Reshaping an antibody against a PRD domain-containing protein

A helical leucine, flanked by tyrosines and histidines, lies at the heart of the binding site on this target, a PRD domain-containing protein from Bacillaceae. The binder is an antibody Fv. Every structure and outcome here is computed from models of the interface, and none is measured.

Target sequence: MNQIQLEEKLSILLTSRVITKNAFNTTLNTFVFLSEKLKKEVIKDSEMFWTHMAMALTRIKEGESEEVPANAIINEMYETPYKSAIEEVIDFIHSLAGLELPEGELVYFYLHLHKVIESNK

Starting design: VH: QVQLVQSGAEVKKPGSSVKVSCKASGYTFDDYAQHWVRQAPGQGLEWIGVILAEFGFIAYNQKFKGRATITADKSTSTAYMELSSLRSEDTAVYYCAREYISDDDEDSDRLVWGQGTLVTVSS VL: QIQLTQSPSSLSASVGDRVTITCSASSSVIGVYWYQQKPGKAPKAWIYKASNLYSGVPSRFSGSGSGTDYTLTISSLQPEDFATYYCQQRNLYSSTFGGGTKVEIK

Predicted complex (target, then binder):
């Protein structure tokens, strides 16, 4: 997936009112940030992650509650060789979106960012 | 106690596929990681992959990427592992193993293995 | 991918002997898990996170180590301890097993 393809998919979701403008902008800019970090214009095996991110940012802004995962899962998610890179991406998202990801979303983001980075290094 | 019950032994021809099931029963405490492991006759343990169904996450040993497919059905508490393009070296006992992840390490029985499923690949 | 090397691959010992099995990782891990397996049976969880015994494991067993080097020790070998022992490293993303150590009666 490249930036143009992602923008086209996010535009459909925005026009259909499935995602917010903040979710649209944050997701697209996070793609650019990760693309620069990986030095890749095409980020393979990432479409599900970007779609989930846009949806999650919309839900969090709408004040929806979430289930808290077990502490053991939270602790084990940090056992990735890409921890530093993932934290940089998450810090970028938090800063740009003006919110913090709840713990359940953090687990999802660590797992799937690990897989995205692994597939594109 | 959680018990993992696997499907019965199978005899397969080279080039075919097998799908092994693993049904969980009994009391469970937390969400879980479910692993698949195999053991060829007289050989060691080989990790195939893991599923965290709650998070839509699956990871595979690179050796099996493209041949192994791990899925889960939460409504029946059943996990599946399908291995395609079978070869004679795929003859093994296939195990499921369920890890229950919690804040408390006192529960030493949380890692539970199924009884194993013998898959024999022969012409 | 992290490689785990167990040593020895097999050993023969007498009842009452002290037995030590090693597990070396190709790069640092948080800790290893140990399993006991008897012929024709599924592996049994034995030690978790390097040094913690699972419920029902006899106190003659112990585990130690950190980083890349881990050990399983049996202080006084008993007839029921003849089995193959495996180390494992795992996280939510991947897992690797050692090649196993077969403990046989002399």
């Amino acid at each position: 997936m490249n930036q143009i393809q992602l923008e086209e998919k996010l535009s459909i979701l925005l026009t259909s009112r499935v995602i917010t403008k903040n979710a649209f902008n944050t997701t697209l800019n996070t793609f650019v940030f990760l693309s620069e970090k990986l030095k890749k214009e095409v980020i393979k095996d990432s479409e599900m992650f970007w779609t989930h991110m846009a949806m999650a940012l919309t839900r969090i802004k709408e004040g929806e509650s979430e289930e808290v995962p077990a502490n053991a899962i939270i602790n084990e998610m940090y056992e990735t060789p890409y921890k530093s890179a993932i934290e940089e991406v998450i810090d970028f998202i938090h800063s740009l979106a003006g919110l913090e990801l709840p713990e359940g979303e953090l687990v999802y983001f660590y797992l799937h960012l690990h897989k995205v980075i692994e597939s594109n290094k | 106690q959680v018990q993992l019950v696997q499907s019965g032994a199978e005899v397969k021809k080279p080039g075919s596929s097998v799908k092994v099931s693993c049904k969980a029963s009994g009391y469970t405490f937390d969400d879980y990681a479910q692993h698949w492991v195999r053991q060829a006759p007289g050989q060691g343990l080989e990790w195939i992959g893991v599923i965290l169904a709650e998070f839509g996450f699956i990871a595979y040993n690179q050796k099996f990427k493209g041949r192994a497919t791990i899925t889960a059905d939460k409504s029946t508490s059943t996990a599946y592992m399908e291995l395609s393009s079978l070869r004679s070296e795929d003859t093994a006992v296939y195990y499921c193993a369920r890890e229950y992840i919690s804040d408390d390490d006192e529960d030493s029985d949380r890692l539970v293995w199924g009884q194993g499923t013998l898959v024999t690949v022969s012409s | 991918q992290i490689q785990l090397t167990q040593s020895p691959s097999s050993l023969s010992a007498s009842v009452g002997d002290r037995v030590t099995i090693t597990c070396s990782a190709s790069s640092s891990v948080i800790g290893v898990y140990w399993y006991q397996q008897k012929p024709g049976k599924a592996p049994k969880a034995w030690i978790y996170k390097a040094s913690n015994l699972y419920s029902g494991v006899p106190s003659r067993f112990s585990g130690s180590g950190s980083g890349t080097d881990y050990t399983l020790t049996i202080s006084s070998l008993q007839p029921e301890d003849f089995a193959t022992y495996y180390c494992q490293q795992r996280n939510l993303y991947s897992s690797t097993f050692g090649g196993g150590t077969k403990v046989e009666i002399k």

Numbering runs sequentially along each chain. Antibody residues are marked heavy or light, and all others belong to the target. At the start, that leucine, Leu111, meets heavy Phe55, heavy Phe57, light Leu92 and light Tyr93. Each round compares a mutation with the working design, the best so far.

Does the heavy p.Asp103Glu variant bind less well than the starting design? Yes, far less well, by prediction. Heavy Asp103, in CDR-H3, only grazes Ala72, yet with glutamate the complex has no reliable model. So faint a contact does not explain why one extra methylene costs so much.

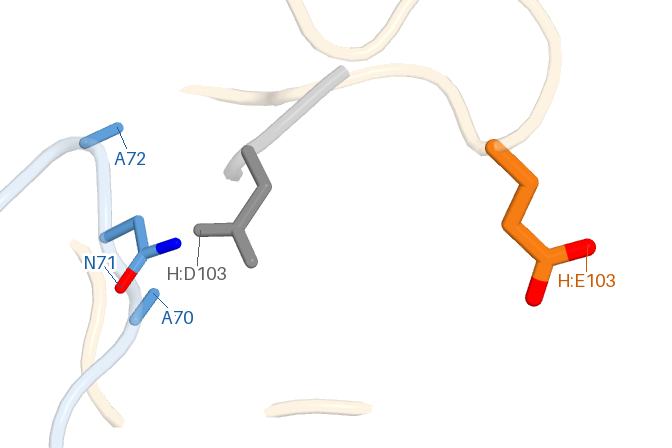
Heavy p.Asp103Glu is overlaid on the earlier pose, with the old side chain gray, the new one orange, and target Ala70, Asn71 and Ala72 blue. These views use one predicted model apiece and draw its polar contacts as dashes; the discussion ignores those that don't recur across predictions.

Does light p.Tyr93Glu make a better or a worse binder? A far worse one is predicted. Light Tyr93, in CDR-L3, hydrogen-bonds to the Met77 backbone and lies against Met77, Thr80, Leu111 and His114. The glutamate variant cannot be placed with confidence, probably because a charged group is a poor substitute for a ring on this largely nonpolar surface.

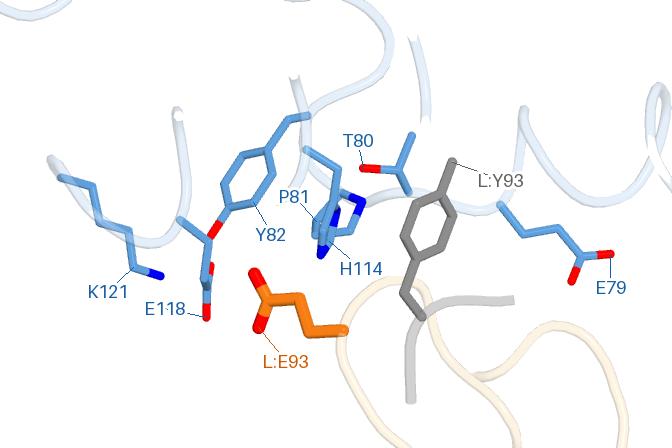
Light p.Tyr93Glu is overlaid on the earlier pose near Glu79, Thr80 and His114.

Does heavy p.Ile58Thr improve complementarity at the interface? Yes, predicted binding improves, and the mutation is kept. Either residue at this CDR-H2 position bonds to Lys115 through its backbone, while neighboring heavy Phe57 loses contact with His112. A small polar side chain may suit the lysine's surroundings, but these contacts do not account for the gain.

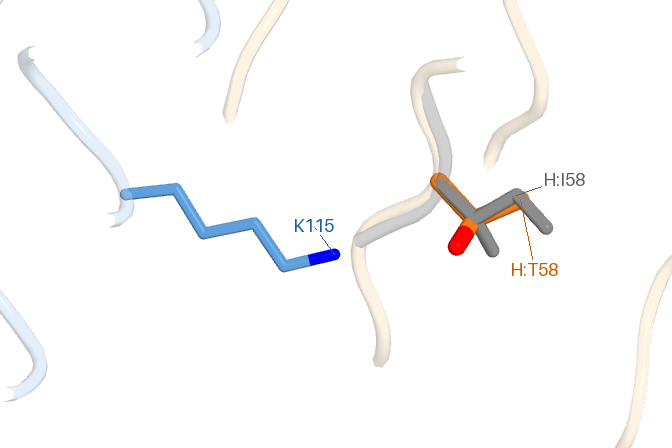
Heavy p.Ile58Thr is shown beside Lys115.

Does the light p.Leu92Lys variant bind less well than the working design? Yes, modelled binding falls sharply. Light Leu92, in CDR-L3, nestles among Ile73, Glu76, Met77 and Leu111, whereas lysine yields no dependable arrangement. Burying a charge there probably costs more than nearby Glu76 can repay.

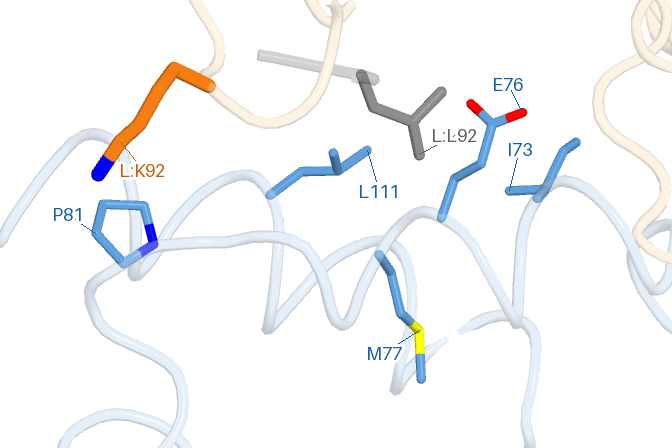
Light p.Leu92Lys is overlaid on the earlier pose among Ile73, Glu76, Met77 and Leu111.

Is the binder better or worse with light p.Leu92Arg? Much worse, by prediction. The leucine's close packing again gives way to an uncertain placement. Arginine can pair with acids, but its long, charged side chain seems ill suited to this greasy patch.

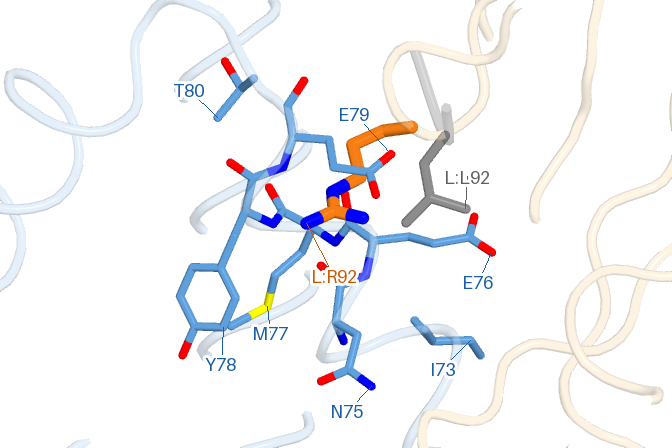
Light p.Leu92Arg is overlaid on the earlier pose near Ile73, Glu76, Met77 and Glu79.

Does light p.Gly31Ser improve the fit to the target? Yes, computed binding improves, and serine joins the working design. Neither residue at this CDR-L1 position keeps a steady contact with the target. Serine may restrain the loop, being less flexible than glycine, though that is only an inference.

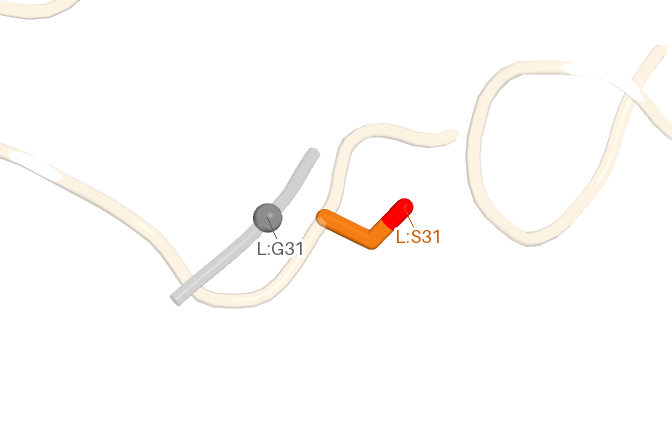
Light p.Gly31Ser is shown with no target residue close enough to draw.

Does heavy p.Gly56Arg weaken binding? Yes, a large loss is predicted. Heavy Gly56, in CDR-H2, just brushes His112, and the arginine variant finds no convincing position on the target. The loop may need glycine's small size or backbone freedom between its two phenylalanines.

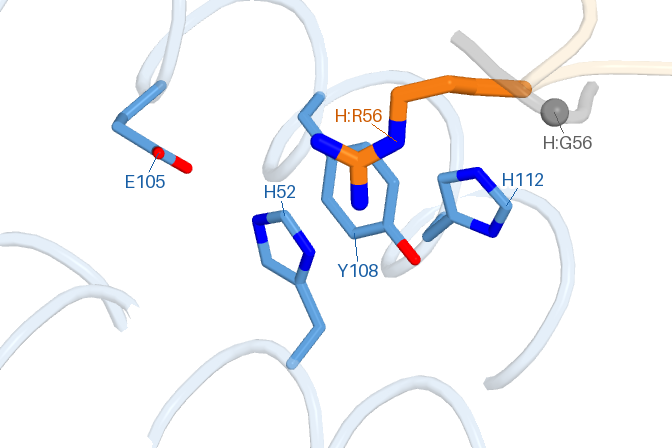
Heavy p.Gly56Arg is overlaid on the earlier pose near Glu105, Tyr108 and His112.

Would you expect a better or a worse binder from light p.Tyr93Leu? The prediction is far worse. The tyrosine bonds to the Met77 backbone and now touches Glu79 as well as Met77, Thr80, Leu111 and His114. Leucine gives no trustworthy complex, suggesting that hydrophobicity alone is not enough here.

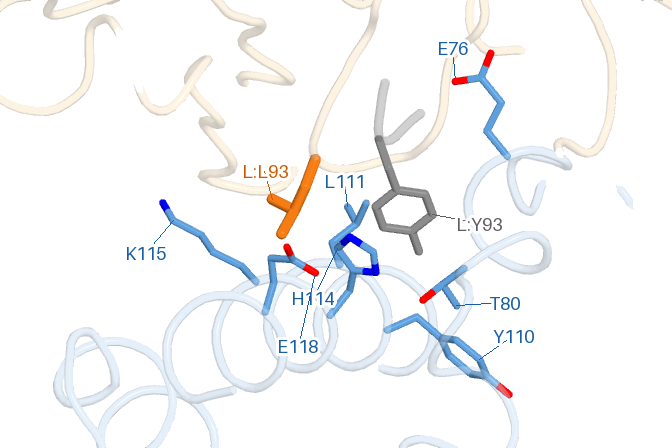
Light p.Tyr93Leu is shown with Thr80, Leu111 and His114.

Does light p.Tyr93Phe improve complementarity? No, predicted binding worsens. The ring still rests on Met77, Thr80, Leu111 and His114, but the bond to the Met77 backbone goes with the hydroxyl. Light Asn91 also loses its bond to the Glu79 backbone, and light Leu92 its contact with Met77, so the hydroxyl may help seat the whole loop.

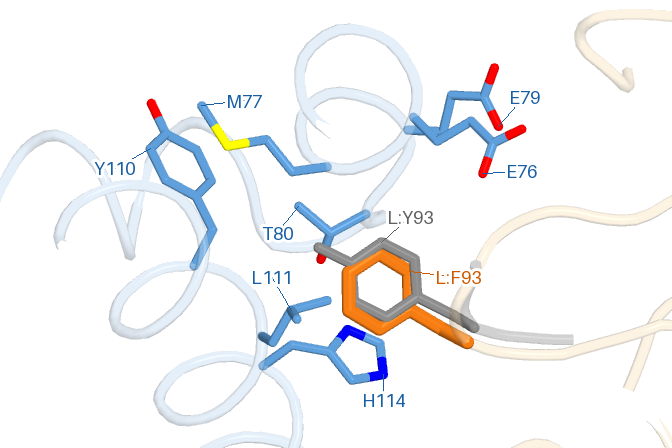
Light p.Tyr93Phe is shown with Met77, Thr80, Leu111 and His114.

Does the light p.Tyr93Val variant bind less well than the working design? Yes, far less well in the model, which cannot settle on a placement. Short, branched valine presumably supplies neither the tyrosine's broad packing nor its link to the Met77 backbone.

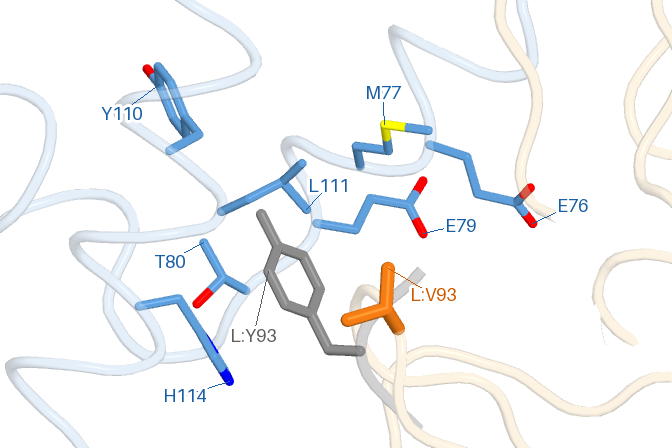
Light p.Tyr93Val is shown with Met77, Thr80, Leu111 and His114.

Does heavy p.Ile101Leu make the binder better or worse? Far worse, as computed. Heavy Ile101, in CDR-H3, presses against Ala72, while leucine merely skims Asn71, Ala72, Ile74 and Met77. Light Asn91 also loses its packing and backbone bond with Glu79. Heavy Phe57 regains His112 and heavy Glu54 escapes the like charge of Glu67, but these changes do not compensate. Where the side chain branches appears to matter.

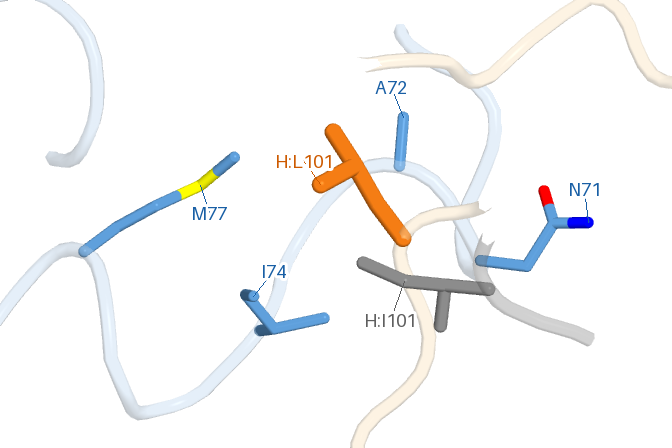
Heavy p.Ile101Leu is shown near Asn71, Ala72, Ile74 and Met77, with the old binder overlaid on the new pose.

Does heavy p.Glu99Arg improve complementarity with the target? Yes, predicted binding improves, and the mutation is carried forward. Heavy Glu99, in CDR-H3, holds a negative charge close to Glu76, and arginine turns that likely repulsion into a salt bridge. Heavy Asp103 also gains contact with Ala70 and Asn71 and a hydrogen bond to the Asn71 backbone.

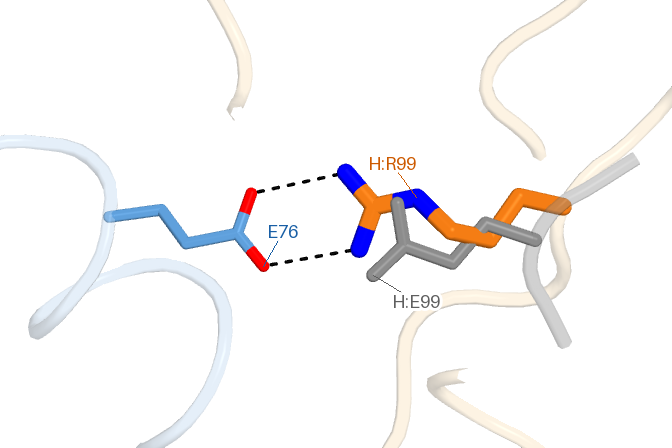
Heavy p.Glu99Arg is shown beside Glu76.

Does the heavy p.Phe55Trp variant bind less well? No, about as well by prediction, so phenylalanine stays. Both CDR-H2 residues cover Val107, Tyr108 and Leu111 and bond through their backbone to His112. Tryptophan also reaches Pro69, Ile73 and Gly104, and heavy Leu52 meets Leu111, but the backbone of light Leu92 loses its bond to Glu76. The gains and losses may cancel.

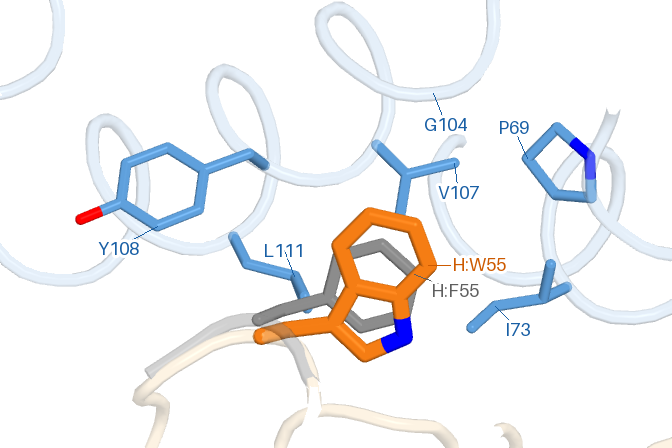
Heavy p.Phe55Trp is shown with Pro69, Ile73, Gly104, Val107, Tyr108 and Leu111.

Is heavy p.Phe57Trp a change for better or worse? Much worse, in modelled binding. Heavy Phe57 leans on Leu111 and Lys115. Tryptophan keeps both, adds His112 and bonds to the Leu111 backbone, and heavy Leu52 again meets Leu111. However, heavy Thr58 loses a side-chain bond it has by now formed with Lys115, and heavy Asp103 loses its Ala70 contact and its bond to the Asn71 backbone. The larger ring may push other parts of the interface out of place.

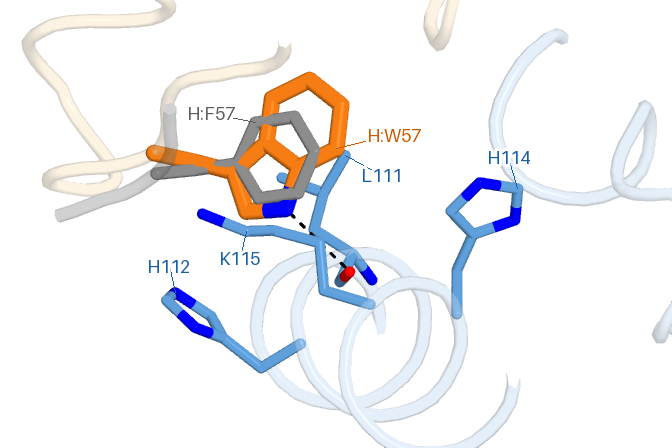
Heavy p.Phe57Trp is shown with Leu111, His112, His114 and Lys115.

Does light p.Leu92Tyr improve the fit? No, predicted binding worsens greatly. The leucine fits among Ile73, Glu76, Met77 and Leu111, with its backbone bonded to Glu76. Tyrosine leaves the complex poorly defined, perhaps because a rigid ring cannot fill the same space.

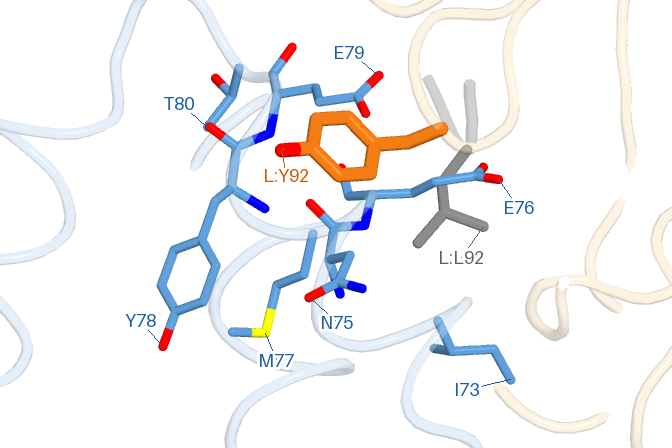
Light p.Leu92Tyr is overlaid on the earlier pose near Ile73, Glu76 and Met77.

Does the light p.Leu92His variant bind less well than the working design? Yes, it is expected to bind far less well. No credible arrangement replaces the leucine's contacts. Histidine is smaller than tyrosine, but being flat and polar, it probably matches neither the shape nor the chemistry of the patch.

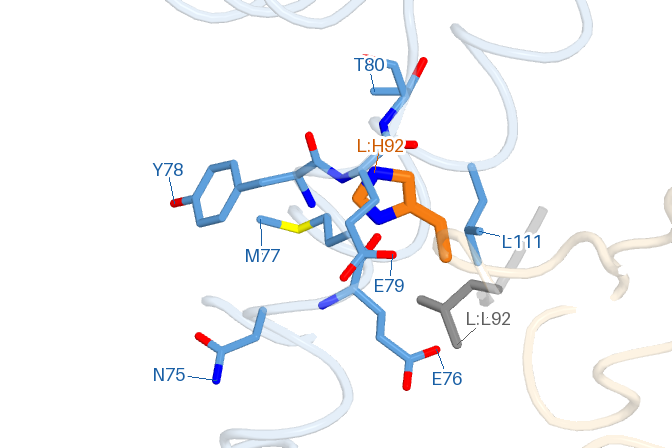
Light p.Leu92His is overlaid on the earlier pose near Glu76, Met77 and Leu111.

Does light p.Leu92Trp give a better or a worse binder? A far worse one, by prediction. Tryptophan touches Ile73, Glu76 and Leu111 and bonds to the Ile73 backbone, but gives up the leucine's Met77 contact and backbone bond to Glu76. Compact shape seems to count here along with hydrophobicity.

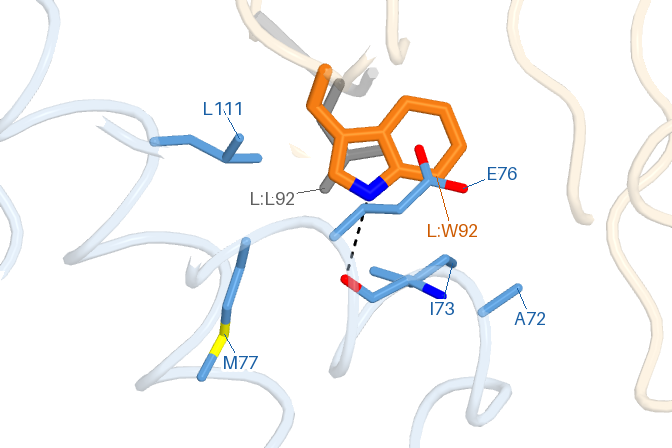
Light p.Leu92Trp is shown with Ile73, Glu76, Met77 and Leu111.

The best design overall combines heavy p.Ile58Thr/p.Glu99Arg with light p.Gly31Ser. It is predicted to bind far better than the start, and its interface is modelled with confidence.

Final design: VH: QVQLVQSGAEVKKPGSSVKVSCKASGYTFDDYAQHWVRQAPGQGLEWIGVILAEFGFTAYNQKFKGRATITADKSTSTAYMELSSLRSEDTAVYYCARRYISDDDEDSDRLVWGQGTLVTVSS VL: QIQLTQSPSSLSASVGDRVTITCSASSSVISVYWYQQKPGKAPKAWIYKASNLYSGVPSRFSGSGSGTDYTLTISSLQPEDFATYYCQQRNLYSSTFGGGTKVEIK

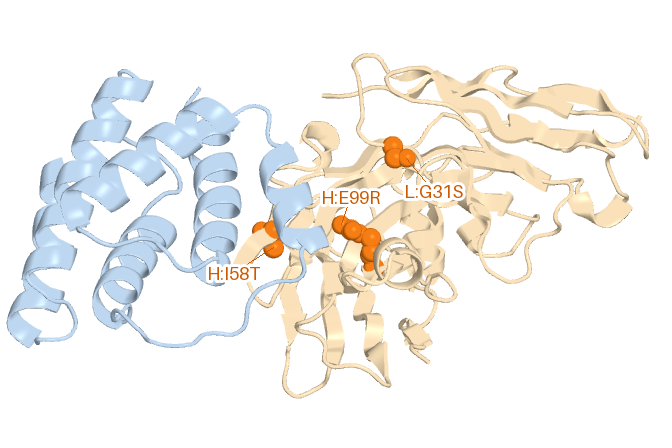
The final complex shows the target in pale blue and the binder in pale orange, with the changed side chains as orange spheres.

The predictions favor a closely fitted nonpolar core around Leu111. Light 92 needs a compact aliphatic leucine, and light 93 a tyrosine, whose ring packs while its hydroxyl reaches the Met77 backbone. Heavy 57 prefers phenylalanine, heavy 55 accepts phenylalanine or tryptophan, and heavy 101 prefers isoleucine against Ala72 and Ile73.

Around that core, they favor a positive charge at heavy 99 facing Glu76, threonine at heavy 58 beside Lys115, aspartate at heavy 103 along the backbone of Asn71 and Ala72, and serine at light 31, while light Ile30 and light Asn91 hold Glu79. They argue against charges or rings at light 92, losing the ring or hydroxyl at light 93, and added bulk at heavy 56 or heavy 57, even where a larger side chain makes new contacts.